# Mutating a nanobody against a DUF1292 protein

The target is a DUF1292 domain-containing protein from Bacillales, possibly a single domain of it.

Target sequence: MNETYRETSGLTEAFGPDLILEDERGHEEHYRVVTEMEIDQQHYAVLRLHGDPDEEAFLFRVVPDGDGFIVEDVEDDDEWERAAEVYRQIVCRH

Starting nanobody (the binder): QVQLVESGGGLVQAGGSLRLSCAASGFISNVWRMEWYRQAPGKEREGVALIYGDGHGTRYADSVKGRFTISRDNAKNTVYLQMNSLKPEDTAVYYCNVFSRPSVNPFRDYWGQGTQVTVSA

Predicted complex (target, then binder):
Amino acid sequence: MNETYRETSGLTEAFGPDLILEDERGHEEHYRVVTEMEIDQQHYAVLRLHGDPDEEAFLFRVVPDGDGFIVEDVEDDDEWERAAEVYRQIVCRH
Amino acid sequence: QVQLVESGGGLVQAGGSLRLSCAASGFISNVWRMEWYRQAPGKEREGVALIYGDGHGTRYADSVKGRFTISRDNAKNTVYLQMNSLKPEDTAVYYCNVFSRPSVNPFRDYWGQGTQVTVSA
């Protein structure tokens, strides 16, 4: 079940643990990277909003885009559940 | 704003039983799953039992199969852990976890503060 995933740090190493991303309306929101992981060569990250008392989290697919990246919502239920299970396993080990 | 509160822990002799409860202080929507974890001194936190929010059933760690039963009250997102035939190695702080998933984002990963279970020989 967990042989094809690894915890990673690519975003954090490239851009630091604090990211500024635009929401669907173009508004900038400030995030902190909580966990990064690769599953079957696909990159994912779990982020939390700055100033939120660590209650809400966002699970994104991370895709290269030129010199940077974009984030995509994981809308497929099977993909989301697989990524969330990996996140849980990582969080539980720490 | 929502907090999980575990209760039902305590001191019990080996072979005894305890029933843990995990109550939320408010409504939690779109529950994907609820889980009990435990952590003994000097050890990593480990999963004990889980129950899925969509009705796919339950899972248990091998060390507790046949002895522990997880259940839930669907109306209140309350989860229970019935612990029978307790052994000293079950001594740990038991934590409740609820994982809430809306259709896309955000999601919420709620943890309780823990309840101590101590099983004496």

Residues are numbered sequentially along each chain, not by an antibody scheme. The target's site spans strands (V46, R48, A57 to F60), acidic loops (D54, E56, D73 to E75) and a helical surface from D77 to R93, which includes W80, Y87 and R88. The binder reaches it mainly through CDR3 and CDR1.

All structures and binding outcomes here are computed predictions, not measurements. Each mutant is made from the best design so far and compared with it.

## 1. S29D

The binder's S29 lies in CDR1 and makes no lasting contact with the target. With aspartate there, predicted affinity increases, and S29D is carried forward. D29 does not touch the target either, although the binder's R101 gains a hydrogen bond to the backbone of target V74. An indirect effect is possible, but the contacts do not show how it would arise.

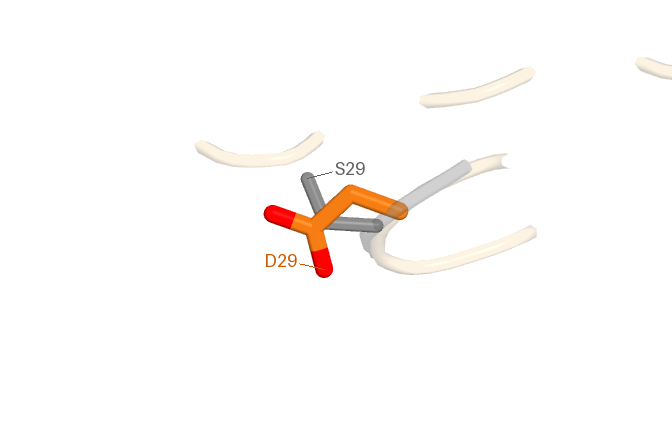
S29D, with the old side chain in gray and the new one in orange; target residues, blue in these close-ups, are too distant to be drawn here. Dashes in these pictures mark polar contacts in a single prediction; a bond that most other predictions lack is treated as absent in the text.

## 2. P106R

In CDR3, the binder's P106 rests against target E56 and F58. Arginine is predicted to be damaging and is not kept. R106 forms a salt bridge with E56 and still touches F58, but the neighboring binder residue N105 changes how it bonds to the backbone of target L59. Proline's restraint on the loop may be worth more than an added charge pair.

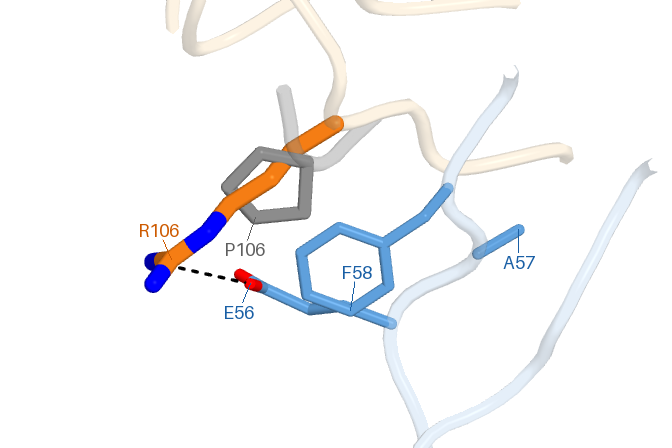
P106R with target E56, A57 and F58.

## 3. F107L

The binder's F107, in CDR3, sits among target V46, A57, F58, L59, W80 and Y87, and its backbone hydrogen-bonds to that of A57. Predicted affinity decreases with leucine, so phenylalanine stays. L107 keeps the backbone bond and touches W80 and Y87, but loses the packing against the strands. It is probably too small to span this hydrophobic pocket.

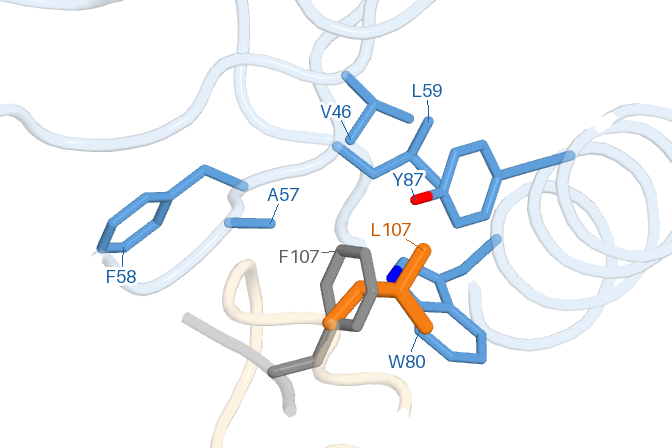
F107L with target V46, A57, F58, L59, W80 and Y87.

## 4. R101M

The binder's R101, also in CDR3, forms a salt bridge with target D77, hydrogen-bonds to the V74 backbone and lies against W80. The methionine mutant has lower predicted affinity and is dropped. M101 retains only the W80 contact. Methionine can mimic arginine's greasy stem, but this acidic part of the site appears to need the charged, hydrogen-bonding tip too.

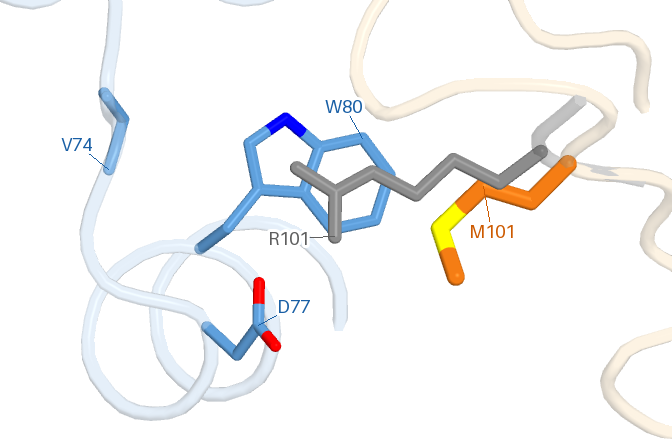
R101M with target V74, D77 and W80.

## 5. F107Y

This mutation adds a hydroxyl to the binder ring that sits between the target's strands and its W80 and Y87. Predicted affinity decreases sharply, and the mutant is set aside. No reliable bound arrangement emerges, so its contacts cannot be read. The pocket may lack room or a hydrogen-bonding partner for the hydroxyl.

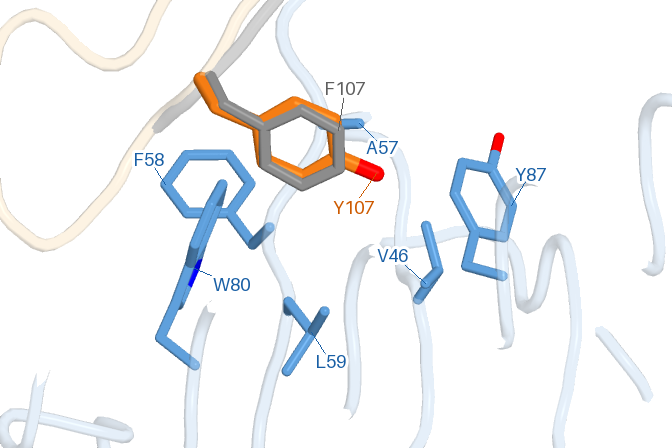
F107Y with target V46, A57, F58, L59, W80 and Y87.

## 6. N105L

The binder's N105, in CDR3, touches target F58 and hydrogen-bonds to D73 and the L59 backbone. Leucine is predicted to be severely damaging and is rejected. The mutant cannot be placed on the target with confidence. Leucine is close to asparagine in size but its side chain forms no hydrogen bonds, which suggests that those bonds anchor the loop.

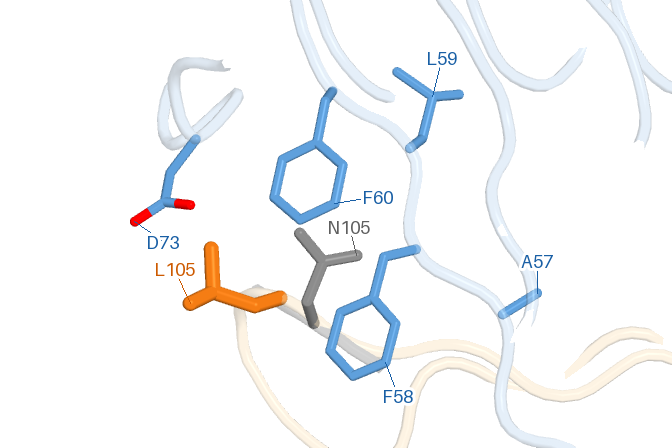
N105L with target A57, F58, L59, F60 and D73.

## 7. F107I

Isoleucine replaces the binder's F107, whose ring contacts target V46, L59, W80 and their neighbors. A large decrease in predicted affinity follows, and F107 remains. The binding mode becomes uncertain. Isoleucine is hydrophobic, but being shorter and branched next to the backbone, it probably cannot fill the space of a flat ring.

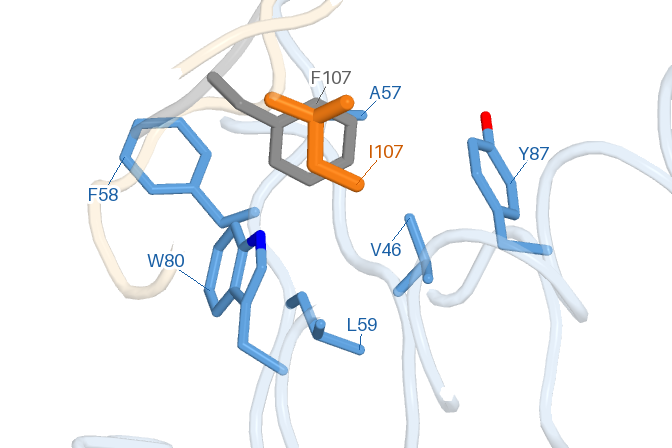
F107I with target V46, A57, F58, L59, W80 and Y87.

## 8. V104S

The binder's V104, in CDR3, leans on target D73 and E75. With serine, predicted affinity decreases, so valine is retained. S104 loses both contacts and makes a backbone hydrogen bond to target W80, while the binder's R101 loses its bond to target V74. Valine's bulk may help seat CDR3 against this loop, even though the residues it touches are acidic.

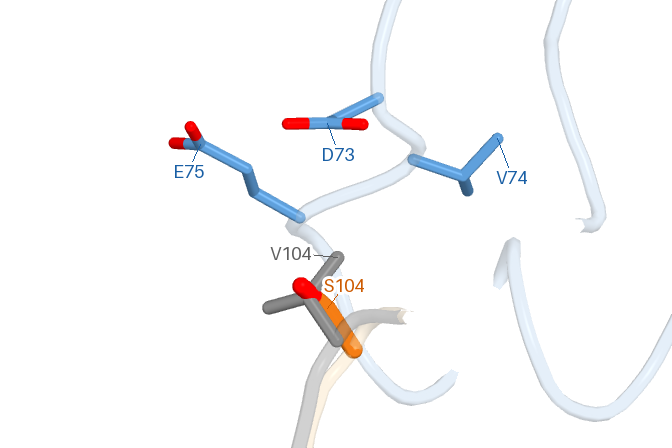
V104S with target D73, V74 and E75.

## 9. N97S

At the base of CDR3, the binder's N97 hydrogen-bonds to target R88. Serine is predicted to be advantageous, and the best design so far now carries S29D and N97S. S97 has no persistent target contact, and the binder's W32 and F99 lose some contacts with the target helix. These losses do not explain the gain; a smaller side chain may simply fit the loop's base better.

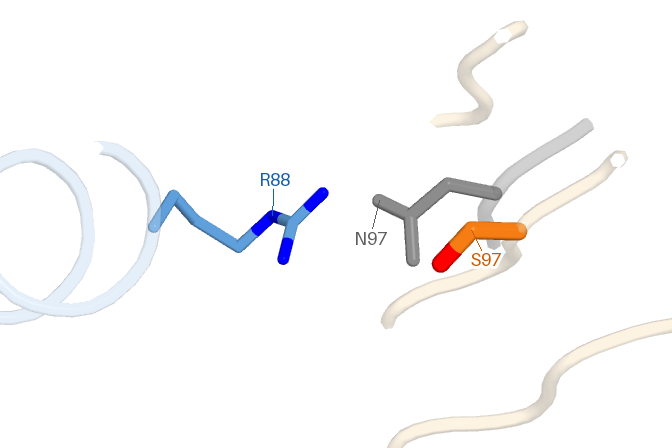
N97S with target R88.

## 10. F107W

In the updated design, the binder's F107 touches target V46, A57, L59, W80 and Y87. Tryptophan decreases predicted affinity and is not adopted. W107 keeps the backbone bond to A57 and contacts A57, W80 and Y87, but no longer V46 or L59. The larger ring system seems unable to settle as deeply into the pocket.

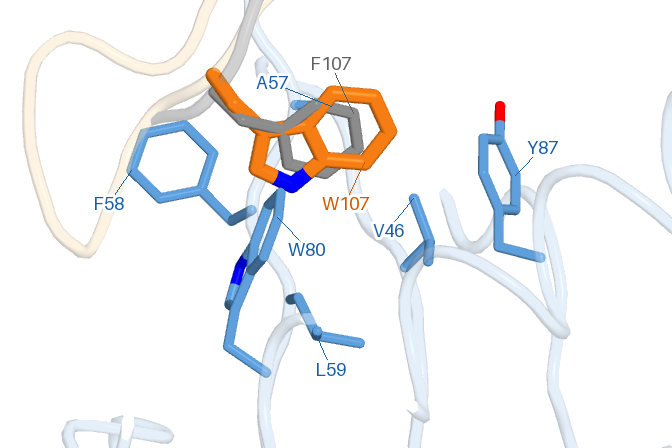
F107W with target V46, A57, F58, L59, W80 and Y87.

## 11. N105V

Valine replaces the binder's N105, which touches target F58 and hydrogen-bonds to L59 and D73. Predicted affinity falls steeply, so asparagine stays. As with leucine, no dependable complex is obtained. Two nonpolar side chains of different shapes give the same result, pointing to the missing amide as the likely cause.

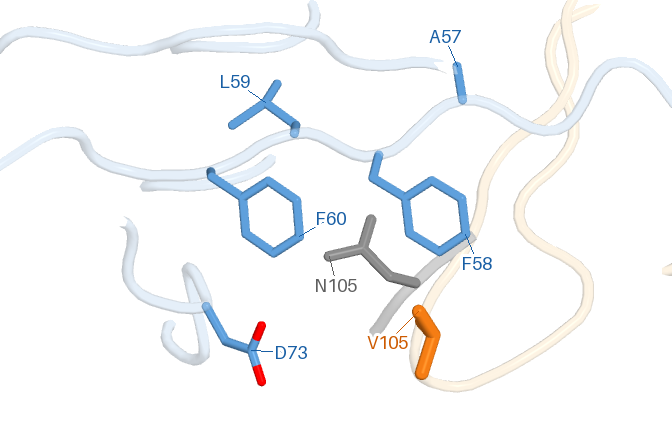
N105V with target A57, F58, L59, F60 and D73.

## 12. F107L

Leucine is tried again, now alongside N97S, in place of the binder ring that spans target V46, A57, L59, W80 and Y87. The mutation is predicted to be strongly damaging and is discarded. L107 again keeps only the A57 backbone bond and the W80 and Y87 contacts, and the binder's N105 loses its bond to target L59. New contacts along the target helix apparently cannot make up for a weaker grip on the strands.

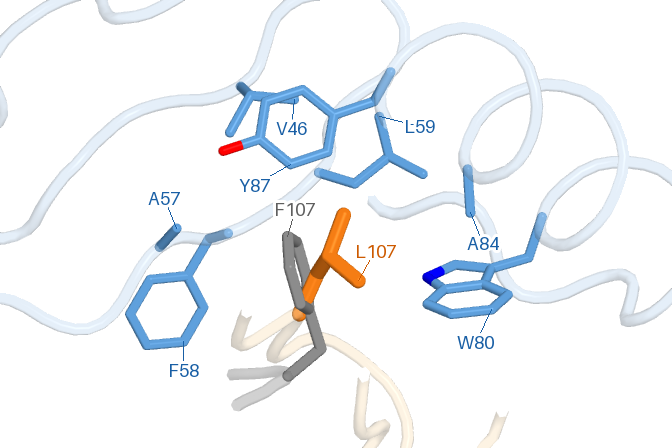
F107L with target V46, A57, F58, L59, W80, A84 and Y87.

## 13. S97H

The binder's S97 has no regular contact with the target, though it lies near target R88. Histidine brings a large decrease in predicted affinity, and serine is kept. H97 makes no lasting contact either, so the contacts offer no explanation. The order of serine, then asparagine, then histidine is consistent with limited space here.

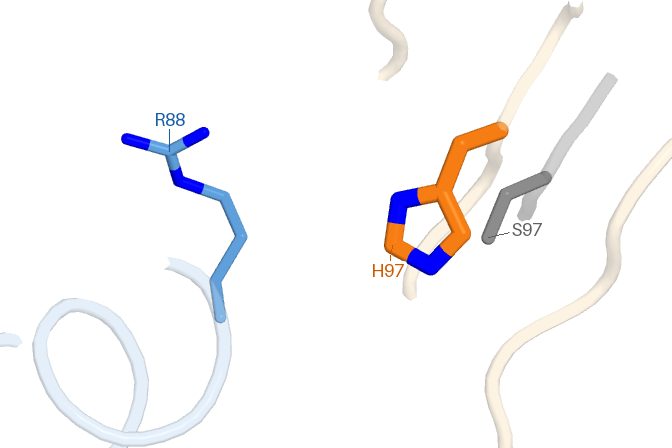
S97H with target R88.

## 14. S100G

The binder's S100 is a CDR3 residue that does not consistently touch the target. Glycine is predicted to be highly damaging and is not carried forward. G100 also makes no contact; the binder's W111 gains one with target C92, while its R101 loses the bond to target V74. Glycine's flexibility may loosen the loop next to R101.

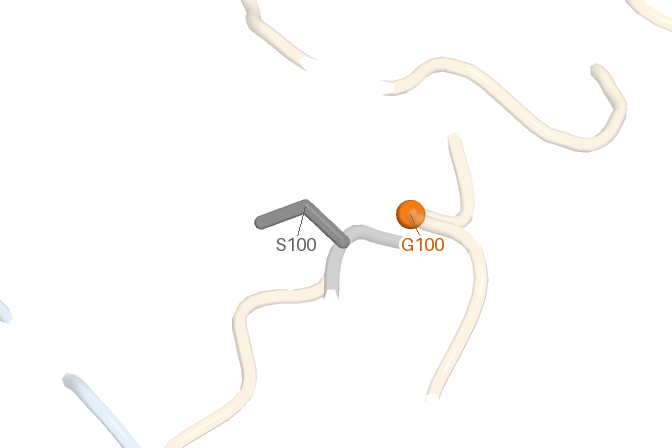
S100G, with no target residue near enough to be drawn.

## 15. P106N

Asparagine replaces the binder's P106, which lies against target E56 and F58. Predicted affinity decreases substantially, leaving proline in place. N106 hydrogen-bonds to E56 and touches F58, but the binder's N105 changes its bonding to target L59, and its R101 and V104 lose contacts with target V74 and D73, respectively. Removing proline seems to disturb a whole stretch of CDR3.

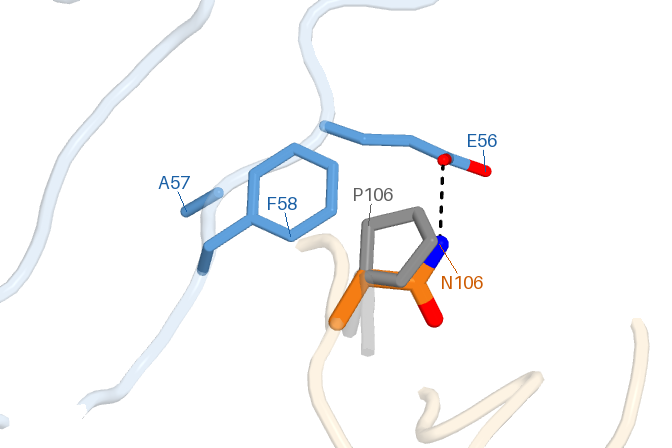
P106N with target E56, A57 and F58.

## 16. D29E

The binder's D29, in CDR1, remains out of contact with the target. Glutamate is predicted to be tolerated, with about the same affinity, so D29 stays. E29 makes no contact itself, although the binder's S97 now bonds to target R88 and its F99 touches target W80. The length of the acidic side chain appears to matter little.

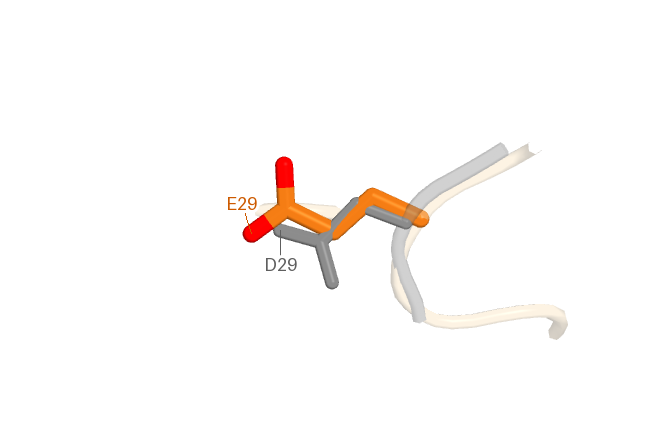
D29E, with no target residue near enough to be drawn.

## 17. P106R

Arginine is revisited, this time with N97S present, at the binder proline that touches target E56 and F58. Predicted affinity decreases markedly, and the mutant is dropped. R106 again pairs with E56 and contacts F58, while the binder's N105 loses its bond to target L59. Every replacement tried for P106 disturbs that bond, supporting the inference that proline positions its neighbor.

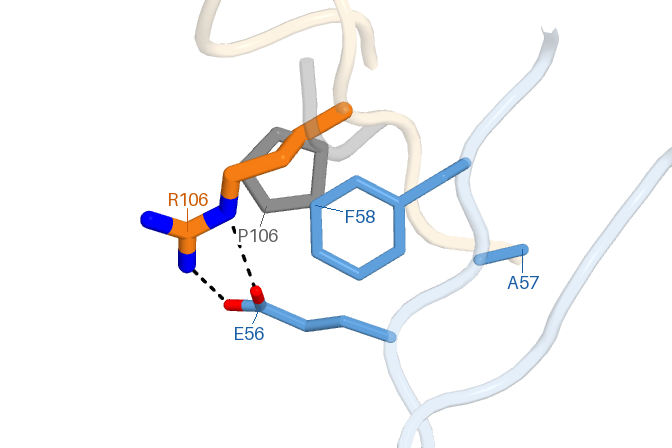
P106R with target E56, A57 and F58.

## 18. F99I

The binder's F99, in CDR3, lies against target Y87 and R88. Predicted affinity increases with isoleucine, and F99I joins S29D and N97S. I99 touches only R88, but that arginine gains a hydrogen bond from the binder's S97 and a salt bridge with its D109, while losing the bond to its Y37. The binder's W111 also reaches target C92. A smaller hydrophobic side chain may let polar partners gather around R88.

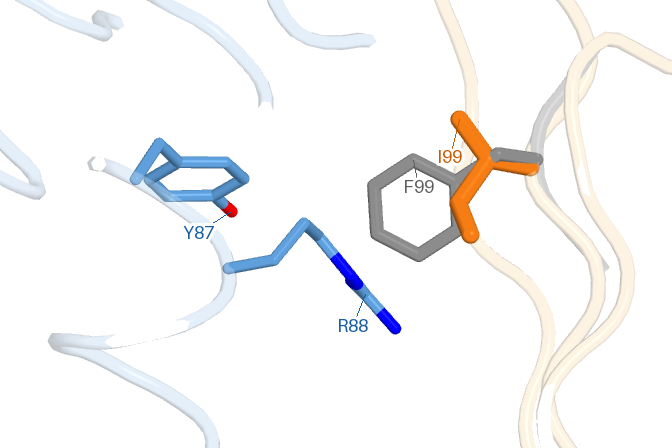
F99I with target Y87 and R88.

## 19. I99D

The binder's I99, which rests against target R88, becomes aspartate. The change is predicted to be severely damaging, so isoleucine is retained. The mutant has no trustworthy bound position. Although aspartate could in principle pair with R88, this spot probably needs nonpolar packing, and the binder's E35 and D109 already supply negative charge there.

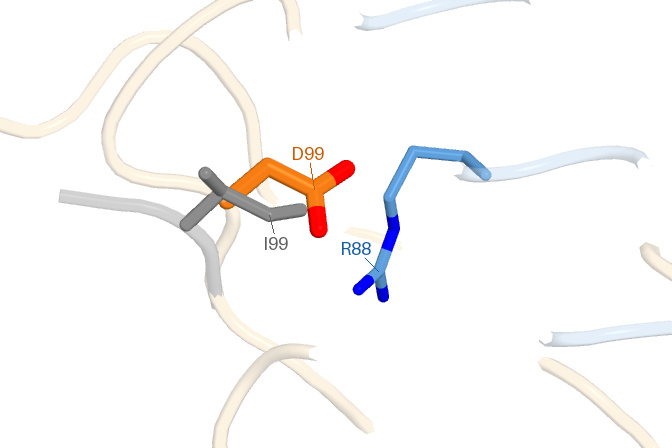
I99D with target R88, the mutant overlaid on the earlier design's pose.

## The resulting design

The best design overall carries S29D, N97S and F99I. Its predicted affinity is far higher than the starting nanobody's, and its interface is modelled with confidence.

Final sequence: QVQLVESGGGLVQAGGSLRLSCAASGFIDNVWRMEWYRQAPGKEREGVALIYGDGHGTRYADSVKGRFTISRDNAKNTVYLQMNSLKPEDTAVYYCSVISRPSVNPFRDYWGQGTQVTVSA

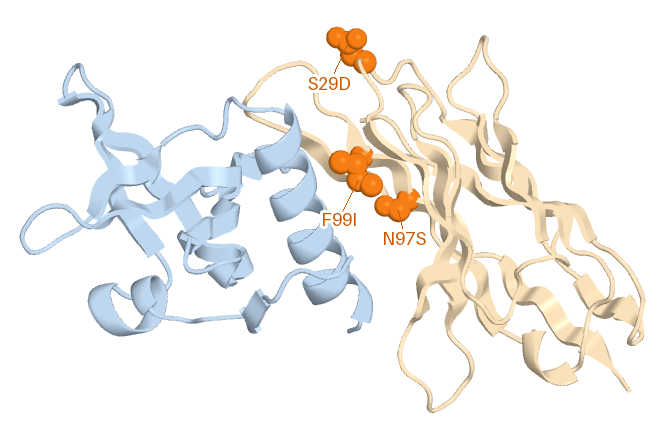
The whole final complex, with the target in pale blue, the binder in pale orange and side chains that differ from the start as orange spheres.

## What this target wants from a binder

The predictions favor an intact CDR3 tip. Binder position 107 needs phenylalanine in the pocket formed by target V46, A57, L59, W80 and Y87; aliphatic, larger and hydroxylated replacements all fare worse. Position 105 favors asparagine, bonded to target L59 and D73, and position 106 favors proline. Arginine at 101 suits target D77, V74 and W80, and valine is preferred to serine at 104.

Near target R88, the predictions favor a small serine at binder position 97 and a compact hydrophobic isoleucine at 99, with the binder's E35 and D109 providing salt bridges. Away from the target, either acidic residue suits position 29, for reasons the contacts leave open. The binder's W32 against target W80, its R33 and R59 with target E85, and its R108 with target D54 also feature in the final model, but are untested by mutation.

The changes to avoid are nonpolar residues at binder positions 101 and 105, glycine at 100, bulk at 97, aspartate at 99, and trading P106 for a polar contact with target E56.